The target is a DUF1902 domain-containing protein from a Geobacter species, or possibly one domain of it. The site is made mostly of beta strands, with loops and a helix at its edges, and the binder is an antibody Fv.

Target sequence: MKDDRLVYSAEQQINDEHYCISVYCRSDGRHYAKTFLSETDIIINDGSSLEEVLRIHRDLLPLAVTSRRSREILRSPRQELQEA

Starting binder: VH: QVQLQQSDAELVKPGASVKISCKASGYPFTIYQMHWVKQKPEQGLEWIGYIIPYDDDIKYNEKFKGKATLTADKSSSTAYMQLNSLTSEDSAVYFCKMRAPHYWGQGTTLTVSS VL: DIVMTQSQKFMSTSLGNRVSVTCKASQNILYNVAWFQQKPGQSPKTLIYSATNRHSGVPDRFTGSGSGTDFTLTINNVQSEDLAEYFCQQYFSTPYTFGGGTKLEIK

The predicted pose of the binder on its target:
Amino acid sequence: MKDDRLVYSAEQQINDEHYCISVYCRSDGRHYAKTFLSETDIIINDGSSLEEVLRIHRDLLPLAVTSRRSREILRSPRQELQEA
Amino acid sequence: QVQLQQSDAELVKPGASVKISCKASGYPFTIYQMHWVKQKPEQGLEWIGYIIPYDDDIKYNEKFKGKATLTADKSSSTAYMQLNSLTSEDSAVYFCKMRAPHYWGQGTTLTVSS
Amino acid sequence: DIVMTQSQKFMSTSLGNRVSVTCKASQNILYNVAWFQQKPGQSPKTLIYSATNRHSGVPDRFTGSGSGTDFTLTINNVQSEDLAEYFCQQYFSTPYTFGGGTKLEIK
């Protein structure tokens, strides 16, 4: 994990928010893309190549962001306290 | 409003060390890359490295390994760059810079007097 | 390392003209280019990110174009306050590198 090599960086704007996409190459040649949504919410998608993983990650990142915003809007204050 | 406020100019002797600070506000400090850039009038801009404060994920330009040390204090939302074994070649303006969106600090001038 | 080349170090133009600053990458970097403006004695200001997107507060007369290896910053209707140096930077892969800069003079 710590020995993975950063091979590509990009950014994507979703709803006025900027997200950084970092693509790493593992020692076995597989790739993964990583984006922090928060300290405890990290989106990771893996694949066999830089191009494949970037395409997958760009397609899924907006969905992940939207899904989390929808869940936050629908949560009651009581449910939010239970998750603290 | 994203703001990056750097520490004041430094005048130091060769061989010393200096620690330049960059206080960030207006965004989630811990999960965004904080970059450092060196500018000399005749040599242009050089990227030094970045840190992601959340887990101290640090990447250095090979030219600056051993010269620069990047750290961050999550509680104060402040990034630091320490420069060691200073020589006249280290005299420059140093910027902290947020990546995505791209915001720059005001710069810190370092003068290493021979 | 990826080399970013700005072949013109100096450009002169007149108020109201259109000028184009170019930047060539030594390899395909997709859209991973930013353009910065730096006035004497000031820190750089971001004009364009992701090759074509204007940064917050940047006038419409600044446009970015290109992808892959060839990138252009176009300044339409040049104003006196556009007297500055313009840099490109790639952020495709480390070490991130800058172009050598293009100084724009206003006649």
């Amino acid at each position: 994990m710590k020995d993975d090599r950063l091979v590509y960086s990009a950014e994507q704007q979703i709803n006025d928010e900027h997200y950084c996409i970092s693509v790493y190459c593992r020692s076995d040649g597989r790739h993964y893309a990583k984006t922090f949504l928060s300290e405890t919410d990290i989106i990771i998608n893996d694949g066999s190549s830089l191009e494949e993983v970037l395409r997958i990650h760009r397609d899924l990142l907006p969905l992940a962001v939207t899904s989390r915003r929808s869940r936050e809007i629908l949560r009651s204050p009581r449910q939010e306290l239970q998750e603290a | 409003q994203v703001q990056l406020q750097q520490s004041d100019a430094e005048l130091v002797k060769p061989g010393a060390s200096v620690k330049i600070s960059c206080k960030a506000s207006g965004y989630p400090f811990t999960i965004y890359q904080m970059h450092w850039v060196k500018q000399k009038p005749e040599q242009g801009l050089e990227w030094i490295g970045y840190i992601i404060p959340y887990d101290d994920d640090i990447k250095y330009n090979e030219k600056f390994k051993g010269k620069a040390t990047l750290t961050a204090d999550k509680s104060s939302s402040t990034a630091y760059m320490q420069l060691n074994s200073l020589t006249s070649e280290d005299s420059a303006v140093y910027f902290c810079k947020m990546r995505a969106p791209h915001y720059w600090g005001q710069g810190t001038t370092l003068t290493v007097s021979s | 390392d990826i080399v970013m080349t700005q072949s013109q170090k100096f450009m002169s133009t007149s108020l109201g003209n259109r000028v184009s600053v170019t930047c060539k990458a030594s390899q395909n970097i997709l859209y991973n280019v930013a353009w910065f403006q730096q006035k004497p004695g000031q820190s750089p200001k971001t004009l364009i990110y992701s090759a074509t997107n204007r940064h917050s507060g940047v006038p419409d007369r600044f446009t970015g174009s290109g992808s892959g290896t060839d990138f252009t910053l176009t300044i339409n209707n040049v104003q006196s306050e556009d007297l500055a140096e313009y840099f490109c930077q790639q952020y495709f892969s480390t070490p991130y590198t800058f172009g050598g800069g293009t100084k724009l003079e206003i006649k």

Residues are numbered sequentially along each chain, not by an antibody convention. Every structure and binding outcome here is computed, and none has been measured. Each variant is compared with the parent sequence, meaning the best design so far.

## Heavy-chain I31R and A100K

Together, heavy-chain I31R in CDR-H1 and A100K in CDR-H3 are predicted to be detrimental to binding. In the parent sequence, I31 rests against target F36, S38 and E39, and A100 against target E11. Positive charges might seem natural partners for those glutamates, but the variant has no reliable placement on the target. The longer side chains may fit poorly, though either swap could be responsible.

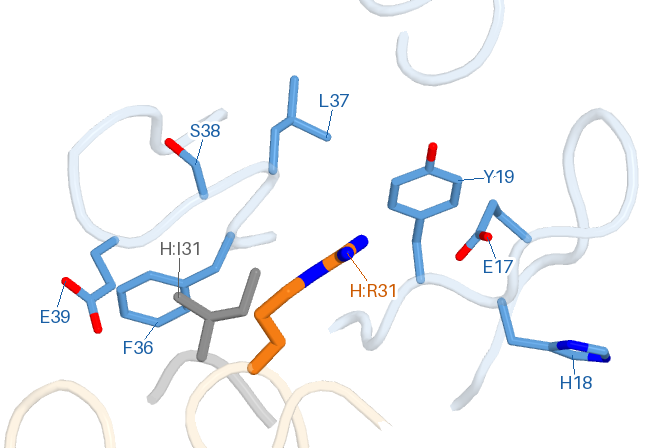
Heavy-chain I31R near target F36, S38 and E39, with the old side chain gray, the new one orange and target residues blue. In every panel, a dashed line is a polar contact in that particular model; some don't hold up in repeat predictions, and the text doesn't count them.

## Heavy-chain D55T

Heavy-chain D55T, in CDR-H2, produces a predicted loss in binding. D55 only grazes target K34, yet with threonine there the complex becomes uncertain. So faint a contact explains little, although a negative charge near that lysine may help.

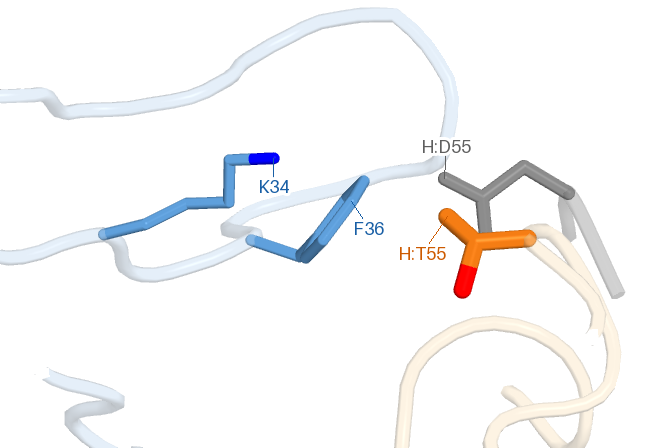
Heavy-chain D55T beside target K34 and F36.

## Heavy-chain I52R and R99F

Heavy-chain I52R in CDR-H2 and R99F in CDR-H3 probably leave the antibody binding much more tightly. I52 has no consistent partner, whereas R52 hydrogen-bonds to target Y24 and lies against F36, despite the nearby positive charge of K34. F99 gives up the arginine's hydrogen bond and packing with target S9 to settle on C20, a good nonpolar match for an aromatic ring.

Elsewhere, heavy-chain Y54 reaches target I42, heavy-chain D55 forms a salt bridge with K34, and light-chain N32 bonds to the S9 backbone. The credit belongs to the pair, and both swaps enter the parent sequence.

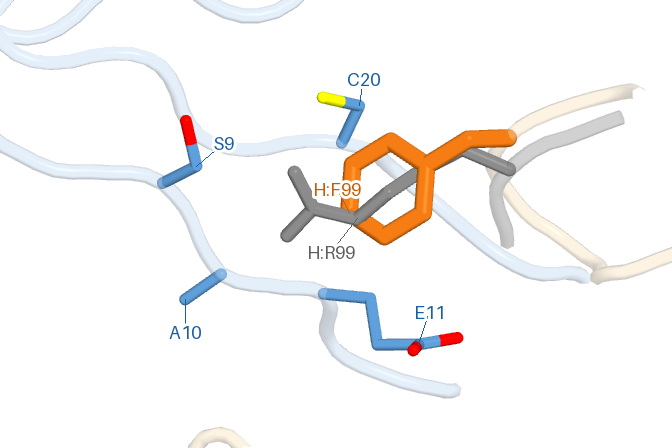
Heavy-chain R99F among target S9, A10, E11 and C20.

## Light-chain Y49S and Y91I

The variant with light-chain Y49S in the framework and Y91I in CDR-L3 is, as modelled, a far weaker binder. Y49 covers target E11 and H18 and hydrogen-bonds to Q13, while serine offers only a bond to E11. Y91 also bonds to target E11, but isoleucine has no hydroxyl and merely brushes S9.

The bonds from heavy-chain H102 to target E11 and from light-chain N32 to the S9 backbone disappear too. Smaller side chains seem to leave this patch poorly supported.

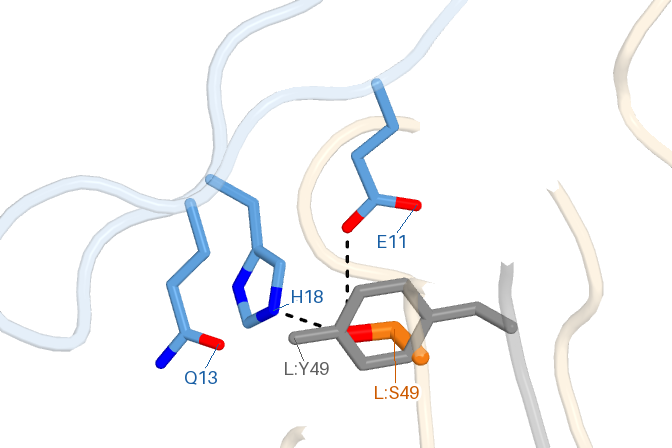
Light-chain Y49S near target E11, Q13 and H18.

## Heavy-chain Q33K

Heavy-chain Q33K, in CDR-H1, makes for a much weaker predicted binder. Q33 sits in light contact with target C20 and S22, and the lysine variant finds no convincing way to dock. Perhaps this spot, with no acidic partner among those contacts, cannot accommodate a positive charge.

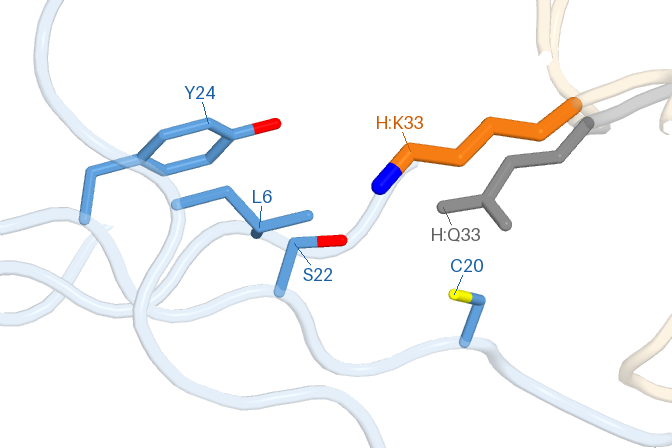
Heavy-chain Q33K, laid onto the parent sequence's pose, near target C20, S22 and Y24.

## Light-chain L30F and Y31F

Applied to CDR-L1, light-chain L30F and Y31F are predicted to be highly detrimental. L30 packs against target Y8, while Y31 leans on target R58 and hydrogen-bonds to it. Neither phenylalanine keeps a stable contact. Position 31 loses its bonding hydroxyl, and the ring at 30 may be the wrong shape for leucine's place.

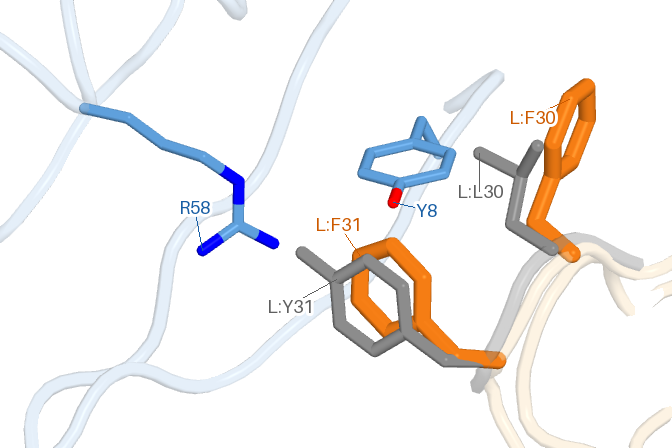
Light-chain L30F and Y31F with target Y8 and R58.

## Heavy-chain Y50T and D55M

Introduced into CDR-H2, heavy-chain Y50T and D55M produce a large predicted loss in binding. Y50 lies against target L6, and D55 now pairs with target K34. Threonine has less reach than tyrosine, and methionine cannot form a salt bridge. Either change might explain why no dependable complex emerges.

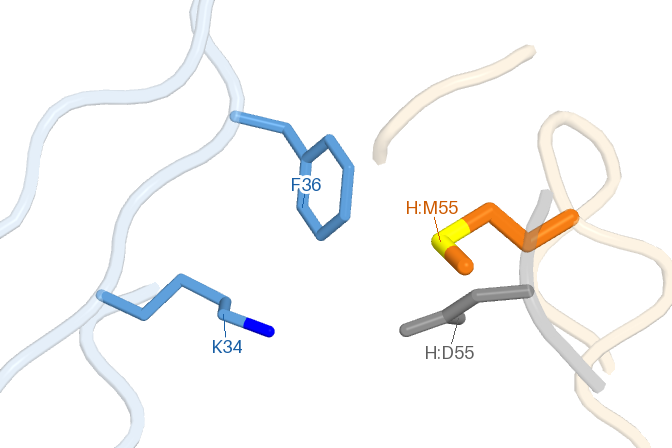
Heavy-chain D55M beside target K34 and F36.

## Heavy-chain I31E and light-chain L30F

Heavy-chain I31E with light-chain L30F probably leaves the antibody binding far less tightly. These swaps replace the side chains that pack on target F36, S38 and E39, and on Y8, and the variant's position becomes uncertain. Glutamate could be repelled by E39. However, variants with either charge at heavy-chain 31 have now fared poorly, which hints at a preference for nonpolar packing, though neither was tested alone.

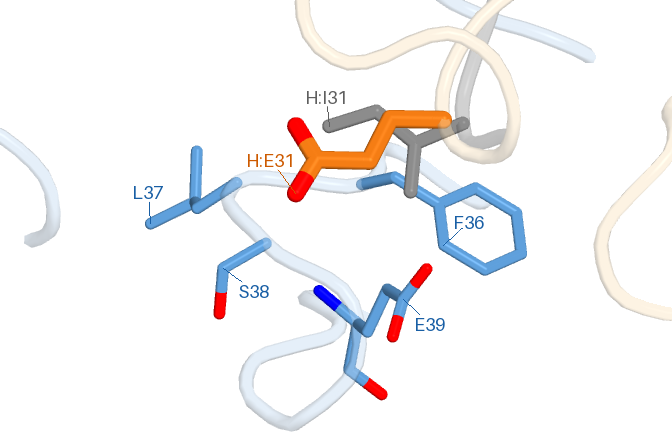
Heavy-chain I31E, laid onto the parent sequence's pose, near target F36, S38 and E39.

## Heavy-chain H102E and light-chain F92Y

Modelled with the target, the variant combining heavy-chain H102E in CDR-H3 and light-chain F92Y in CDR-L3 appears much weaker. H102 hydrogen-bonds to target E11, while F92 packs on Y8 and makes a backbone-to-backbone bond with S9. The swaps put an acid near E11 and add a hydroxyl near Y8, but without a trustworthy pose neither can be singled out.

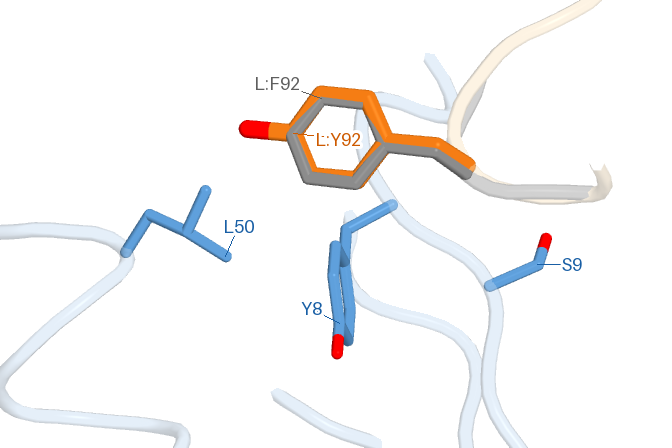
Light-chain F92Y, laid onto the parent sequence's pose, near target Y8, S9 and L50.

## Light-chain L30F

On its own, light-chain L30F gives a weaker predicted binder. Leucine's packing on target Y8 is again lost, and new packing between heavy-chain D57 and target Y24 evidently does not compensate. The drop is smaller than in either pairing, suggesting that light-chain Y31F and heavy-chain I31E each added a cost.

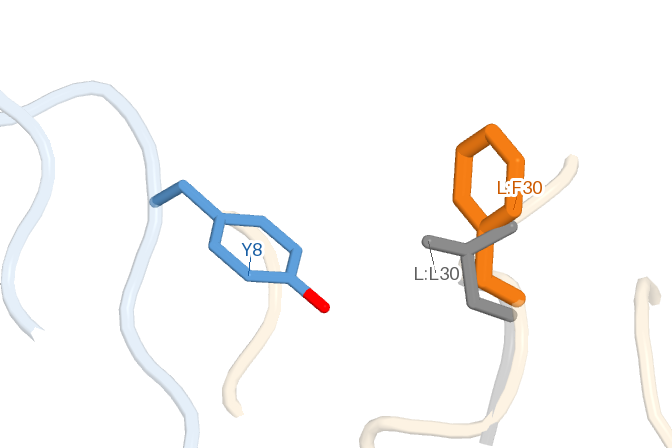
Light-chain L30F beside target Y8.

## Heavy-chain Y32K

Heavy-chain Y32K, in CDR-H1, is predicted to be beneficial for binding. Lysine keeps the hydrogen bond that tyrosine makes to the backbone of target H18. The new contacts arise in CDR-H3, where F99 packs on target A10 and A100 on C20. A slimmer, more flexible donor may let that loop settle closer. The swap joins the parent sequence.

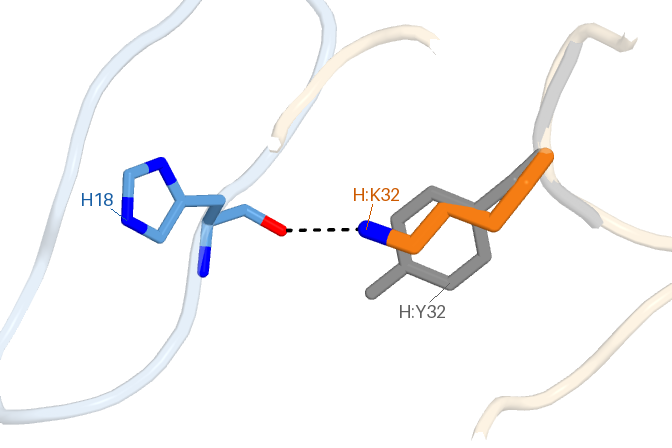
Heavy-chain Y32K beside target H18.

## Heavy-chain P101Y and light-chain F92V

Heavy-chain P101Y in CDR-H3 with light-chain F92V produces a steep computed loss in binding. P101 sits against target H18, whereas tyrosine only skims A10. Heavy-chain A100 also loses target C20, and Y54 loses I42. Light-chain V92 retains both the Y8 packing and the S9 backbone bond, so suspicion falls on removing the loop-stiffening proline, although this variant cannot separate the swaps.

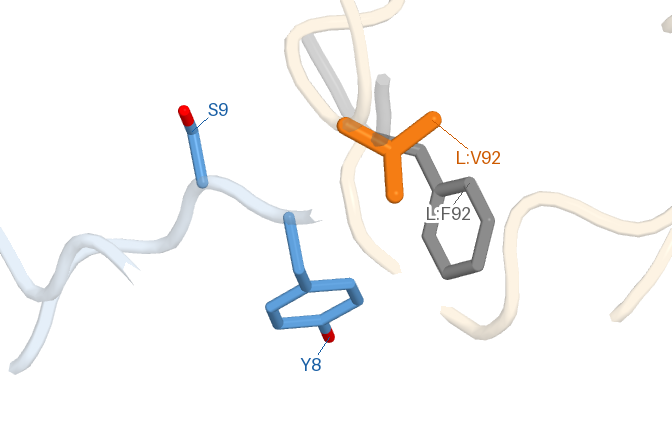
Light-chain F92V beside target Y8 and S9.

## Light-chain Y91N

Light-chain Y91N is expected to leave the antibody binding much less tightly. In the current parent sequence Y91 packs on target A10, while asparagine makes only glancing contact with S9 and E11. Light-chain N32 loses its S9 backbone bond, heavy-chain Y54 leaves I42, and the heavy-chain D55 salt bridge to K34 breaks. Together with the Y91I variant, this suggests that the large ring helps seat the whole antibody.

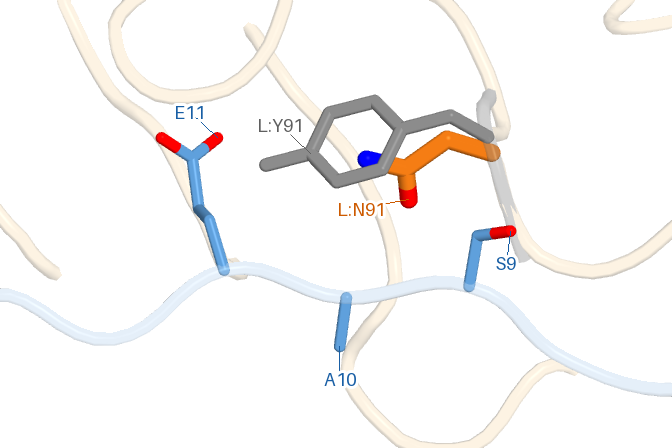
Light-chain Y91N near target S9, A10 and E11.

## Heavy-chain H102E and light-chain Y96F

The variant with heavy-chain H102E and light-chain Y96F, in CDR-L3, is seemingly a stronger binder in the modelled complex. The local chemistry does not explain it: E102 trades a hydrogen bond to target E11 for a like-charge encounter, and F96 keeps its packing on S9 but loses the bond.

The gain may come from their surroundings. Heavy-chain F99 now packs on target E11, light-chain S50 bonds to the E11 backbone, and the backbone of light-chain Y91 bonds to S9. Both swaps are carried forward. Since H102E fared badly alongside F92Y, its partner evidently matters.

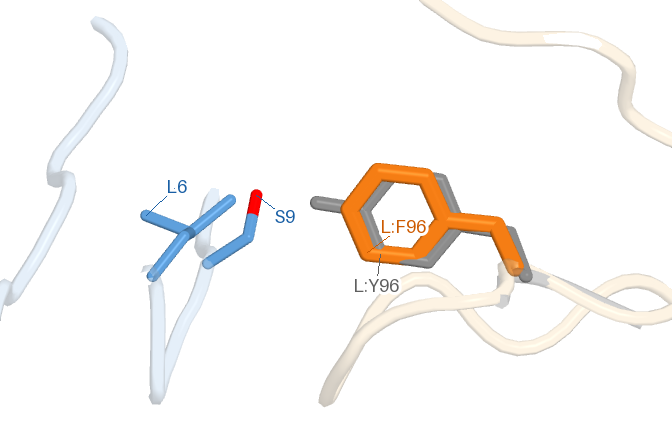
Light-chain Y96F near target L6 and S9.

## Heavy-chain K59G

Heavy-chain K59G, in CDR-H2, leaves a far weaker predicted binder. K59 hydrogen-bonds to the backbone of target K2 and lies along L6, and glycine has no side chain for either job. Heavy-chain Q33 gains contacts with target S9 and C20, and F99 with S9. However, light-chain Y91 and F92 lose their bonds to S9, and heavy-chain Y54 loses I42, suggesting a shift to a poorer fit.

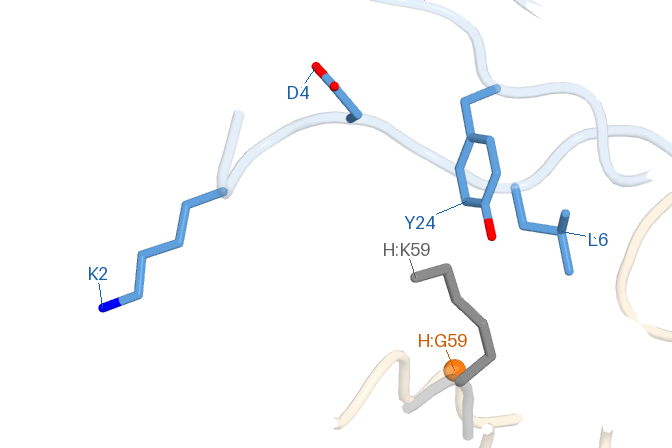
Heavy-chain K59G near target K2, D4, L6 and Y24.

## What this target wants

The best design carries heavy-chain Y32K, I52R, R99F and H102E with light-chain Y96F. It is predicted to bind far better than the start, with a confidently modelled interface.

Best sequence: VH: QVQLQQSDAELVKPGASVKISCKASGYPFTIKQMHWVKQKPEQGLEWIGYIRPYDDDIKYNEKFKGKATLTADKSSSTAYMQLNSLTSEDSAVYFCKMFAPEYWGQGTTLTVSS VL: DIVMTQSQKFMSTSLGNRVSVTCKASQNILYNVAWFQQKPGQSPKTLIYSATNRHSGVPDRFTGSGSGTDFTLTINNVQSEDLAEYFCQQYFSTPFTFGGGTKLEIK

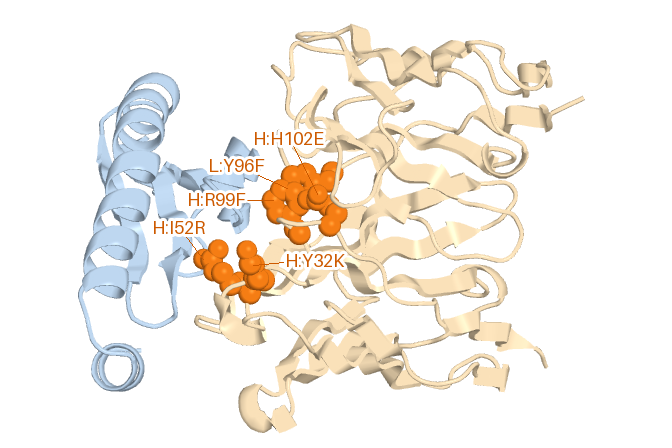
The whole final complex, with the target pale blue, the binder pale orange and side chains that differ from the start as orange spheres.

Along target Y8 to Q13, the predictions favor aromatic packing combined with backbone hydrogen bonds, supplied by light-chain N32, Y49, S50, Y91, F92 and F96. They also favor light-chain leucine at 30 against target Y8 and tyrosine at 31 against R58.

On the heavy chain, the preferred arrangement has F99 and A100 over target C20, with P101 and the flexible donor K32 at H18. Nonpolar I31, aromatic Y54 and long, hydrogen-bonding R52 gather around target F36. Acidic D55 meets target K34, while Y50 and K59 cover L6.

The predictions argue against charge at heavy-chain 31, lysine at 33, removing the acid at 55 or the side chain at 59, phenylalanine at light-chain 30, and shrinking light-chain Y91. Swaps tested only in pairs remain less certain, especially H102E, whose acid beside target E11 is best read as tolerated in this combination.